# A nanobody against a Fibrobacter anti-sigma factor

The target is an anti-sigma regulatory factor (a Ser/Thr protein kinase) from an unclassified Fibrobacter, possibly a single domain of the protein.

Target sequence: MASEKKTFPVQKESLSDVQEFVSLWAKNNDIGMKISTKLSICADEVVSNVVFYSGATELEITCSKENGMVTMSLRDNGKAFNPLTEVKEPDTTASAEEREIGGLGIFMVKKMMNSVSYERVQESNVLTMTIAI

Starting nanobody sequence: QVQLQESGGGLVQAGGSLRLSCAVSGSVFYPKSMDWYRQAPGKQRELVASLIIFVDTNYADSVKGRFTITRDNAKNTVYLQMNSLKPEDTAVYYCHAYIRIPGSGRPPEDYWGQGTQVTVSS

Folding the sequences together gives this model.
Amino acid sequence: MASEKKTFPVQKESLSDVQEFVSLWAKNNDIGMKISTKLSICADEVVSNVVFYSGATELEITCSKENGMVTMSLRDNGKAFNPLTEVKEPDTTASAEEREIGGLGIFMVKKMMNSVSYERVQESNVLTMTIAI
Amino acid sequence: QVQLQESGGGLVQAGGSLRLSCAVSGSVFYPKSMDWYRQAPGKQRELVASLIIFVDTNYADSVKGRFTITRDNAKNTVYLQMNSLKPEDTAVYYCHAYIRIPGSGRPPEDYWGQGTQVTVSS
């Protein structure tokens, strides 16, 4: 099935469960290793953000493939928070001692994906990422 | 258990080259960044090169144009290619990584290797 979704409780144990879901979906849809790895890294970053910092109780991840494009969306029921505008980008030109480590996750997502967008829908945050196959 | 293992150090004449390797072992999803530091006797540890996975690389001014940090996509390994070595490059070189361990329930943390000696003779 080219489109699948799964809901997870927001807890640290869910991080490995999300990775399993994304990995299996990618395998079943013939996603190559390079794209599959980027999907896994990006899922880990955005789900980690929800697990460790959001106050949400539930999250849902949706993976789909259509017209040479993979779309991965994360929905959580936490407080409104747009990481694309509310997280300071790291200074990648500073030395490692002076580099701020906060914000690396979303910065990496922006660099690895073709697009990233955010929407607050009713009581949910929805972060949508796309990558060309 | 996560371990960082450096290799490739040794004695080399000025003007020569060395390639250092740092392999990450253990249950690791991926390192977010991998870096090389060095410490000469009696001096503070200093950053040499930094790589943010899939994003960017940075270098200390003293090594720009001579050193190159790269990553092996098939392994959790980074390299430091060191060309045109000078006696002032003599130091213990340390691998550092910023890593999240799967299943730990904690945010990413810093990890350090044991170090490898590089000695550049004049």

The site is mostly helical. It includes the target's acidic Asp44 and Glu45, nonpolar side chains such as Ile41, Leu104, Phe107, Met108 and Met112, and Arg99, which follows a loop containing Thr92 and Thr93. The nanobody meets it with all three binding loops (CDR1, CDR2 and CDR3) and framework residue Tyr37.

All structures and binding effects here come from computation, not from experiment. Residues are numbered sequentially along each chain, without an antibody numbering scheme. Every substitution is in the nanobody, and each mutant is built on and compared with the running best, initially the starting sequence.

## CDR3 and the nonpolar patches

What does Asp110→Asn do, removing a charge from a CDR3 residue that only grazes target Ile101?

Prediction: Computed binding holds steady, and the substitution is not kept. Asn grazes Ile101 just as Asp does, suggesting that the charge alone matters little here.

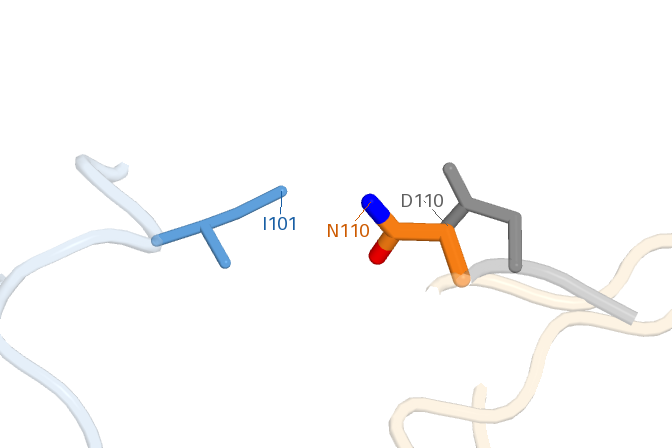
Asp110→Asn beside target Ile101, with the old side chain gray, the new one orange and target residues blue. In every panel, a dashed line is a polar contact in that particular model; the text goes by what most predictions agree on, which may be fewer bonds.

In CDR3, Arg100 forms a salt bridge with target Asp44, and Arg106 brushes target Phe52. What follows from Arg100→Leu + Arg106→Asn?

Prediction: Computed binding goes down, and the mutant has no reliable placement on the target. Leu cannot pair with an acid, and two positive charges vanish together, but this mutant cannot show which substitution is responsible.

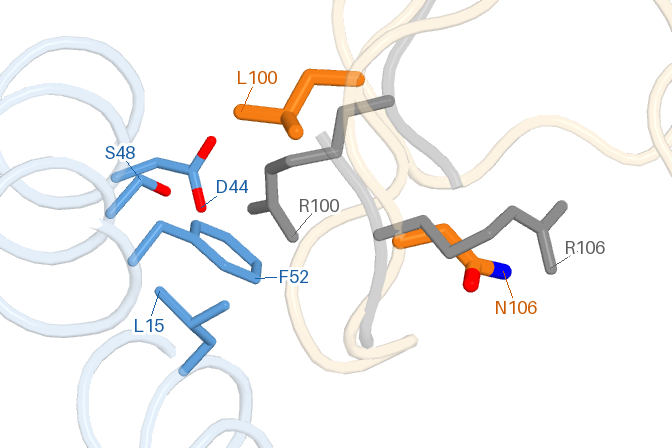
Arg100→Leu + Arg106→Asn laid onto the earlier design's pose, with target Leu15, Asp44, Ser48 and Phe52.

Phe54 in CDR2 rests against target Ile41 and Met112, while Pro107 in CDR3 lightly touches target Phe52 and Tyr53. How does Phe54→Glu + Pro107→Asn fare?

Prediction: Computed binding falls, leaving the docking uncertain. A carboxylate is a poor partner for nonpolar side chains, and losing Pro may loosen CDR3. Either could contribute.

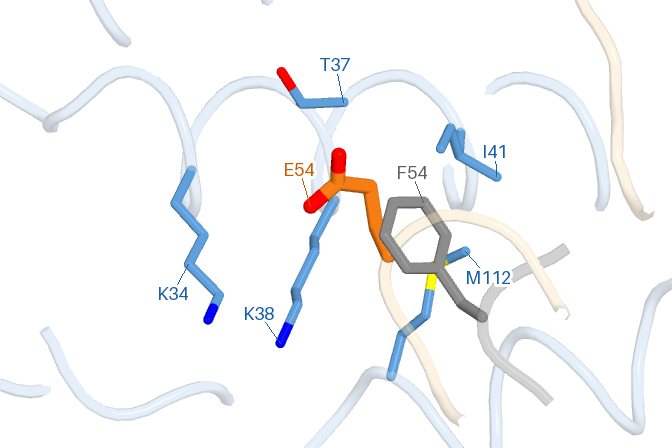
Phe54→Glu near target Ile41 and Met112, with Lys34, Thr37 and Lys38.

Tyr98 in CDR3 lies against target Ile101 and Leu104. What is the effect of Tyr98→Asn?

Prediction: Computed binding goes down, with no dependable pose. The short, polar Asn probably cannot cover these nonpolar side chains as a broad ring does.

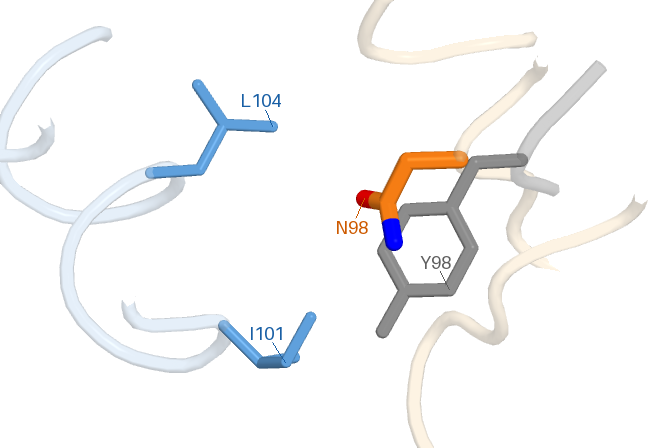
Tyr98→Asn with target Ile101 and Leu104.

What happens when Arg100→Ser alone removes the CDR3 salt bridge to target Asp44?

Prediction: Computed binding is about the same, and the running best stands. Ser100 just reaches target Glu45, while the nanobody's Pro102 settles against Asp44. The salt bridge appears dispensable in this design, perhaps because the loop finds another contact.

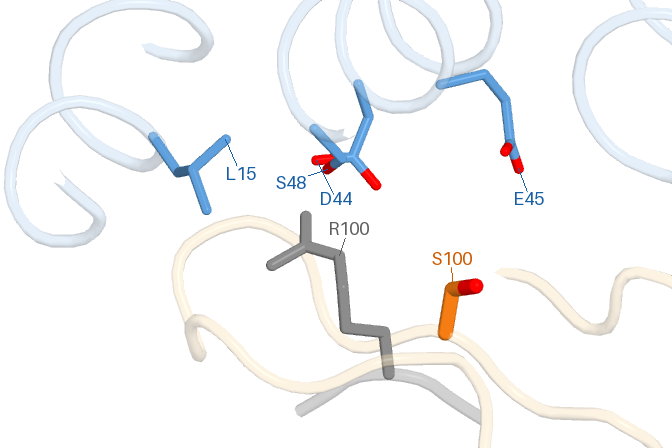
Arg100→Ser with target Leu15, Asp44, Glu45 and Ser48.

Tyr98→Ala replaces the ring against target Ile101 and Leu104 with a methyl group. Which way does computed binding move?

Prediction: It goes down, and the model cannot place the mutant with confidence. Since nonpolar Ala and polar Asn both fall short, the likely common cause is the loss of the ring's size and reach.

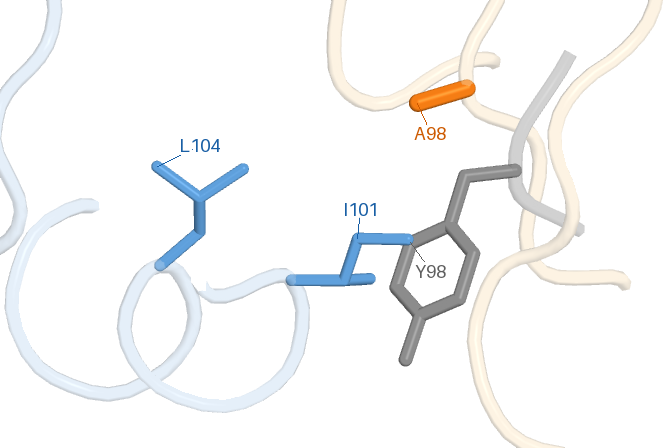
Tyr98→Ala with target Ile101 and Leu104.

## Around target Arg99 and Ile101

Ser50 in CDR2 hydrogen-bonds to target Arg99. What does Ser50→Thr change?

Prediction: Computed binding declines, and no convincing pose emerges. Thr keeps the hydroxyl, but its extra methyl may crowd the site or turn that hydroxyl away from Arg99. The starting sequence remains the running best.

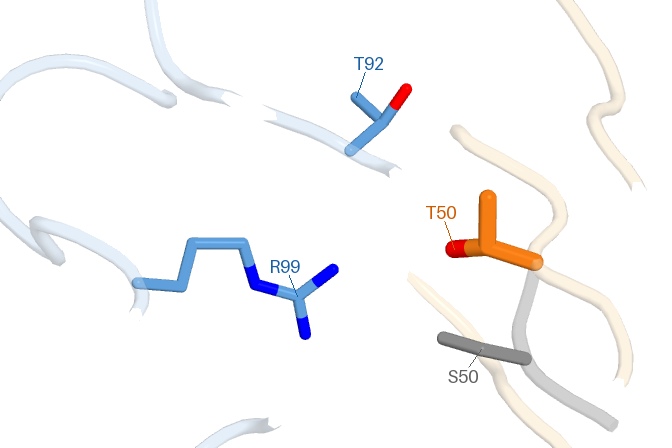
Ser50→Thr with target Thr92 and Arg99.

In CDR3, Pro102 has no consistent target contact and Asp110 grazes target Ile101. What comes of Pro102→Ser + Asp110→Asn?

Prediction: Computed binding goes up, and this mutant becomes the running best. Neither new residue holds a target contact, but the nanobody's Tyr30 gains a hydrogen bond to target Asp44, and Arg100 now also rests against that acid. Asp110→Asn alone is neutral, so the gain points to Ser102, by itself or together with Asn110. Removing a rigid Pro may let the loop settle differently.

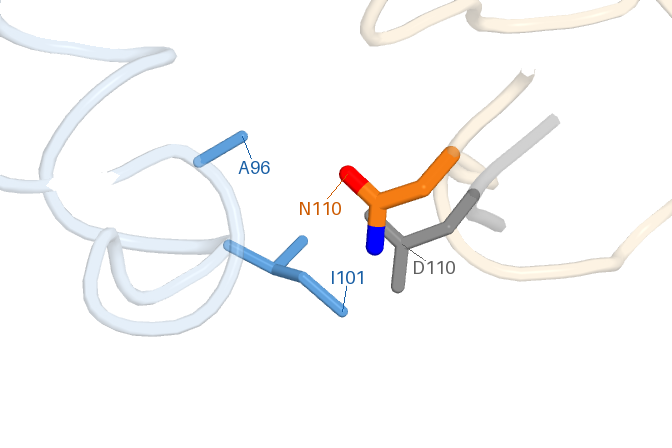
Asp110→Asn with target Ala96 and Ile101.

## CDR1 and the helix bearing target Asp44

Tyr30 in CDR1 now lies against target Ile41, Asp44, Glu45 and Met108, hydrogen-bonding to both acids. Phe54 contacts target Lys38, Ile41 and Met112. How does Tyr30→Pro + Phe54→Leu compare?

Prediction: Computed binding drops sharply, and the pose becomes unreliable. Pro has no hydroxyl for the acids and constrains the backbone, while Leu offers less surface than Phe. Their shares of the loss cannot be separated.

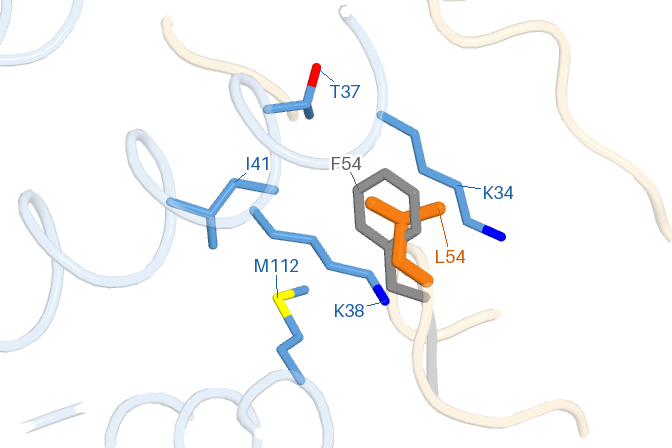
Phe54→Leu near target Lys38, Ile41 and Met112, with Lys34 and Thr37.

Asn58 in CDR2 touches target Thr92 and Thr93 and hydrogen-bonds to the Thr92 backbone. With Tyr30 bonded to the target's acidic pair, what does Tyr30→Met + Asn58→Leu do?

Prediction: Computed binding goes down, and the nanobody shifts. Met30 makes no lasting contact, and Leu58 keeps only the packing against Thr92. The nanobody's Phe29 leaves target Gln19, Ser40 and Asp44. Its Lys32 gains a salt bridge to target Asp44 and contact with Glu45, and its Ile52 reaches target Met108. These gains apparently do not offset the hydrogen bonds lost at both substituted positions.

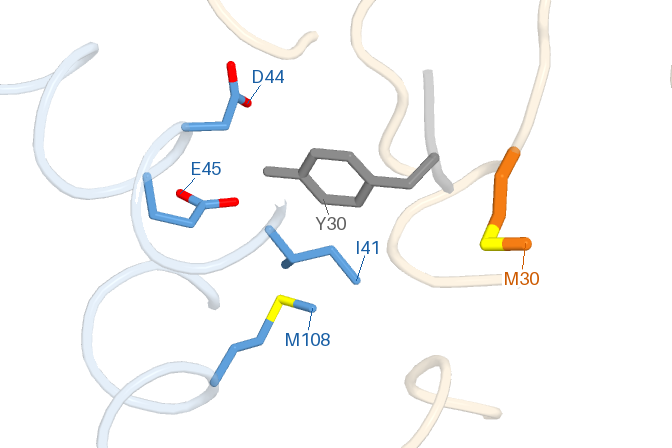
Tyr30→Met with target Ile41, Asp44, Glu45 and Met108.

Arg106 in CDR3 makes only glancing contact with target Phe52. What is the result of Arg106→Asn on its own?

Prediction: Computed binding rises, so Asn106 joins Ser102 and Asn110 in the running best. It hydrogen-bonds to target Lys12, although the nanobody's Phe54 loses contact with target Lys38. A neutral amide plausibly suits the neighborhood of a lysine better than another positive charge. This casts suspicion on Leu100 in the earlier Arg100→Leu + Arg106→Asn mutant, though that was built on a different sequence.

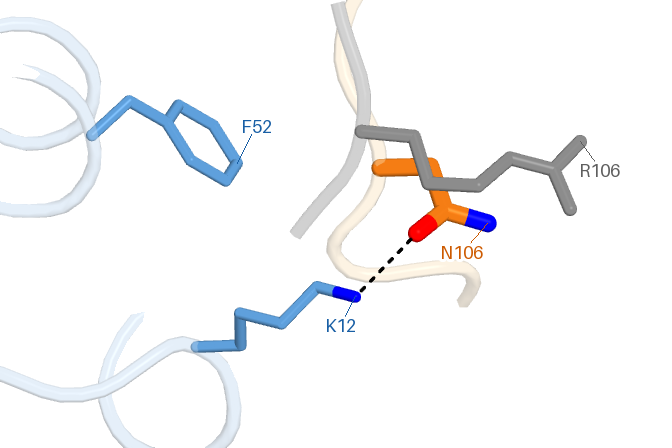
Arg106→Asn with target Lys12 and Phe52.

Phe54 now contacts target Thr37, Ile41 and Met112. Arg100 lies against target Asp44, forms a salt bridge with it and hydrogen-bonds to target Ser48. What about Phe54→Leu + Arg100→Tyr?

Prediction: Computed binding goes far down, with no trustworthy docking. Because Ser is tolerated at position 100 in the starting design, the lost charge may not be the whole explanation. A bulky Tyr could fit poorly, Leu54 could underfill its patch, or both.

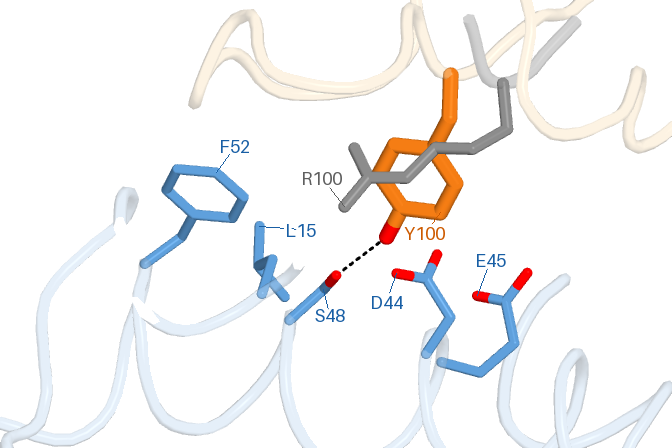
Arg100→Tyr with target Leu15, Asp44, Glu45, Ser48 and Phe52.

## CDR2 and the neighboring loops

Asp56 in CDR2 has no regular contact with the target. What does Asp56→Gly do?

Prediction: Computed binding barely moves, and the mutant is set aside. Gly makes no steady contact either. Elsewhere in the nanobody, Tyr30 gains contact with target Met108, and Arg100 loses its hydrogen bond to target Ser48. The Asp side chain seems to contribute little.

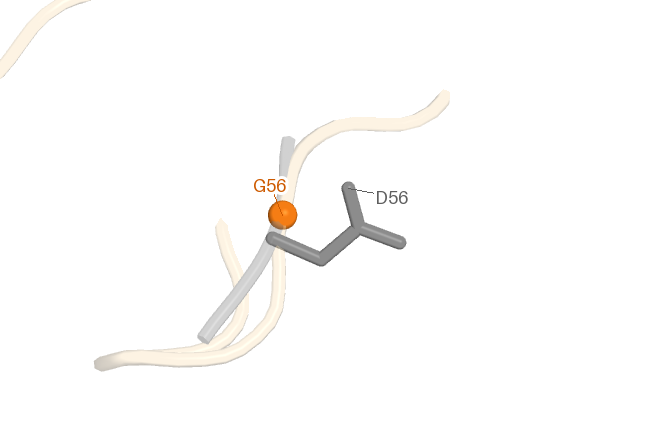
Asp56→Gly, with no target residue close enough to be drawn.

Tyr30 packs against target Ile41, Asp44 and Glu45 and hydrogen-bonds to the two acids. What happens with Tyr30→Leu?

Prediction: Computed binding goes down steeply. Leu30 retains only Ile41, and new contacts from the nanobody's Ile52 to target Met108 and Phe54 to target Lys38 do not compensate. This single substitution isolates Tyr30, whose value probably lies in combining a ring for packing with a hydroxyl for the acids. The Pro and Met in earlier mutants lack both features too.

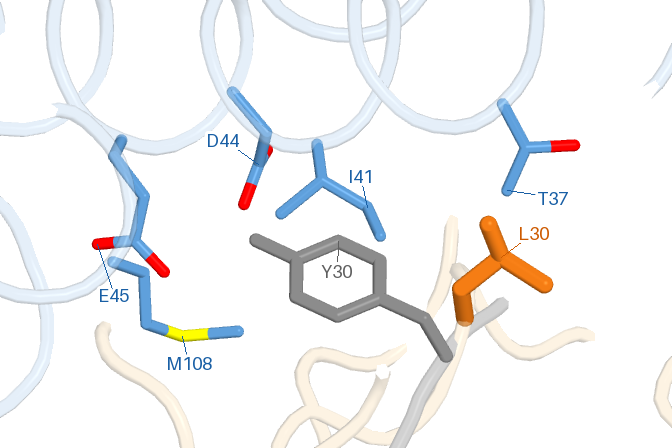
Tyr30→Leu with target Thr37, Ile41, Asp44, Glu45 and Met108.

In CDR2, Ile53 only skims target Met108, and Asp56 has no steady partner. How does Ile53→Pro + Asp56→Gly fare?

Prediction: Computed binding goes up by a large margin, and both substitutions enter the running best. Pro53 still skims Met108, and Gly56 has no steady partner. The nanobody's Phe54 regains target Lys38, while Arg100 loses its bond to target Ser48. These small changes do not explain the gain. Since Asp56→Gly alone is neutral, Pro53 is implicated, perhaps with help from Gly56, and the pair may favor a turn that presents Phe54 and Val55 to the target.

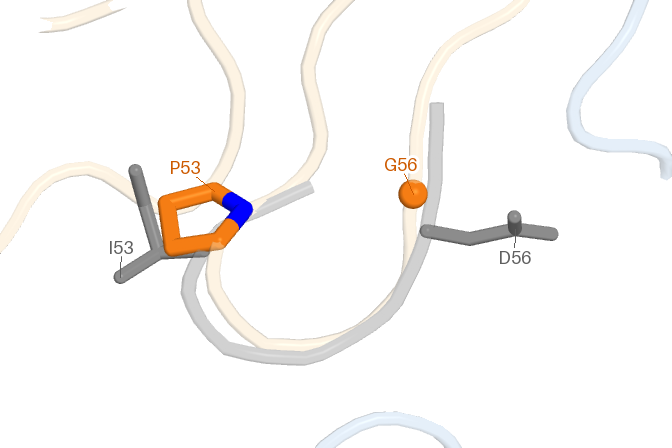
Ile53→Pro + Asp56→Gly, with no target residue near enough to show.

Ser33 in CDR1 now only brushes target Arg99, and Phe54 rests on target Lys38, Ile41 and Met112. What is the effect of Ser33→Glu + Phe54→Glu?

Prediction: Computed binding falls a long way, and the pose moves. Glu33 forms a salt bridge with Arg99, but Glu54 keeps only Met112. The nanobody's Lys32 loses target Leu104 and Met108, and its Ile52 loses target Thr92, while Tyr30, Tyr98 and Arg100 pick up target Met108, Ile101 and Ser48, respectively. The new salt bridge apparently cannot make up for the disrupted packing, though neither substitution is tested alone.

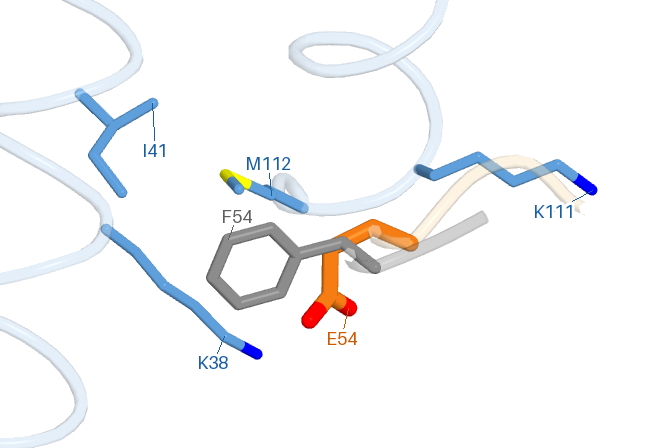
Phe54→Glu with target Lys38, Ile41, Lys111 and Met112.

Ser33 sits lightly against target Arg99, and Tyr98 packs against target Glu100 and Leu104. What does Ser33→Met + Tyr98→Ser do?

Prediction: Computed binding is much lower. Met33 lies against Arg99 and framework Tyr37 gains packing on target Ala96, but Ser98 only grazes target Ile101, and Phe54 loses target Ile41. The result fits the earlier losses with small residues at position 98, although Met33 may also contribute.

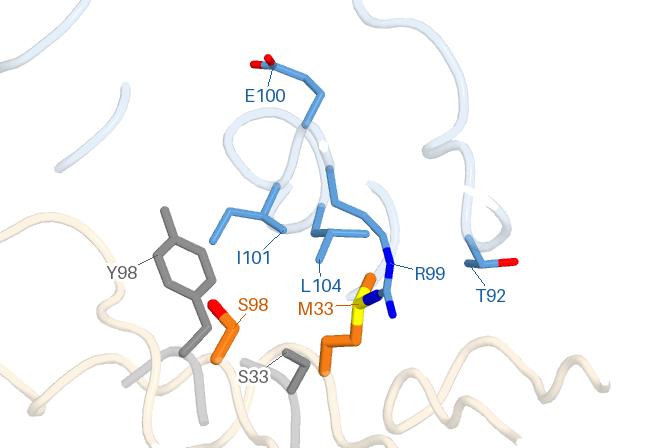
Ser33→Met + Tyr98→Ser with target Thr92, Arg99, Glu100, Ile101 and Leu104.

Neither Ser102 nor Asn110 in CDR3 has a persistent target contact. What happens when Ser102→Pro + Asn110→Asp restores the starting residues?

Prediction: Computed binding goes down sharply, so Ser102 and Asn110 stay. Pro102 presses against target Asp44, and Asp110 has no steady contact. The backbone of the nanobody's Gly103 hydrogen-bonds to Asp44 and to the backbone of target Ser16, and Tyr98 gains target Ile101. Meanwhile, the nanobody's Phe29 loses target Gln19, Ser40 and Asp44. CDR3 may be taking space that CDR1 uses to better effect.

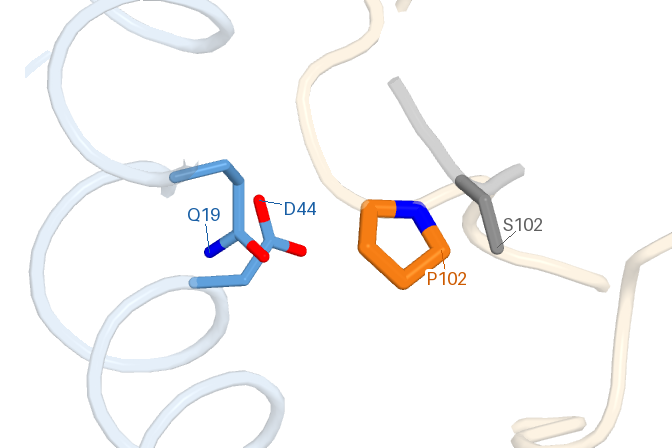
Ser102→Pro with target Gln19 and Asp44, the old binder laid onto the new pose.

## The interface as a whole

The overall best design carries Ile53→Pro + Asp56→Gly + Pro102→Ser + Arg106→Asn + Asp110→Asn. Its computed binding is far above that of the starting nanobody, and its interface is predicted with confidence.

Final nanobody sequence: QVQLQESGGGLVQAGGSLRLSCAVSGSVFYPKSMDWYRQAPGKQRELVASLIPFVGTNYADSVKGRFTITRDNAKNTVYLQMNSLKPEDTAVYYCHAYIRISGSGNPPENYWGQGTQVTVSS

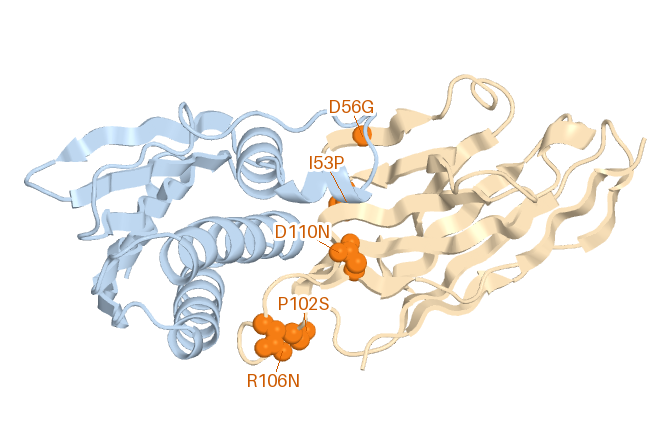
The final complex, with the target pale blue, the nanobody pale orange and side chains that differ from the start as orange spheres.

The predictions favor aromatic residues at the heart of this interface. Single substitutions support Tyr30, which covers target Ile41 and hydrogen-bonds to Asp44 and Glu45, and Tyr98, which lies against target Leu104. Phe54 on target Ile41 and Met112 also looks worth keeping, although it is only ever replaced alongside another residue. The nanobody's Ile52 and Val55 add nonpolar packing around target Leu104, Phe107 and Met108, and its Phe29 lies against target Gln19, Ser40 and Asp44.

Among the polar contacts, the small Ser50 is preferred to Thr beside target Arg99, which also pairs with the nanobody's Asp35. The nanobody's Lys32 and Arg100 complement the target's acids, though Ser can stand in for Arg100 in the starting design. At position 106, neutral Asn is favored over Arg.

Residues with little direct contact also matter, probably through loop shape: the predictions favor Pro53 with Gly56, and Ser102 with Asn110. They argue against shrinking Tyr98, replacing Tyr30 with a purely nonpolar side chain, and trading established aromatic packing for a new salt bridge.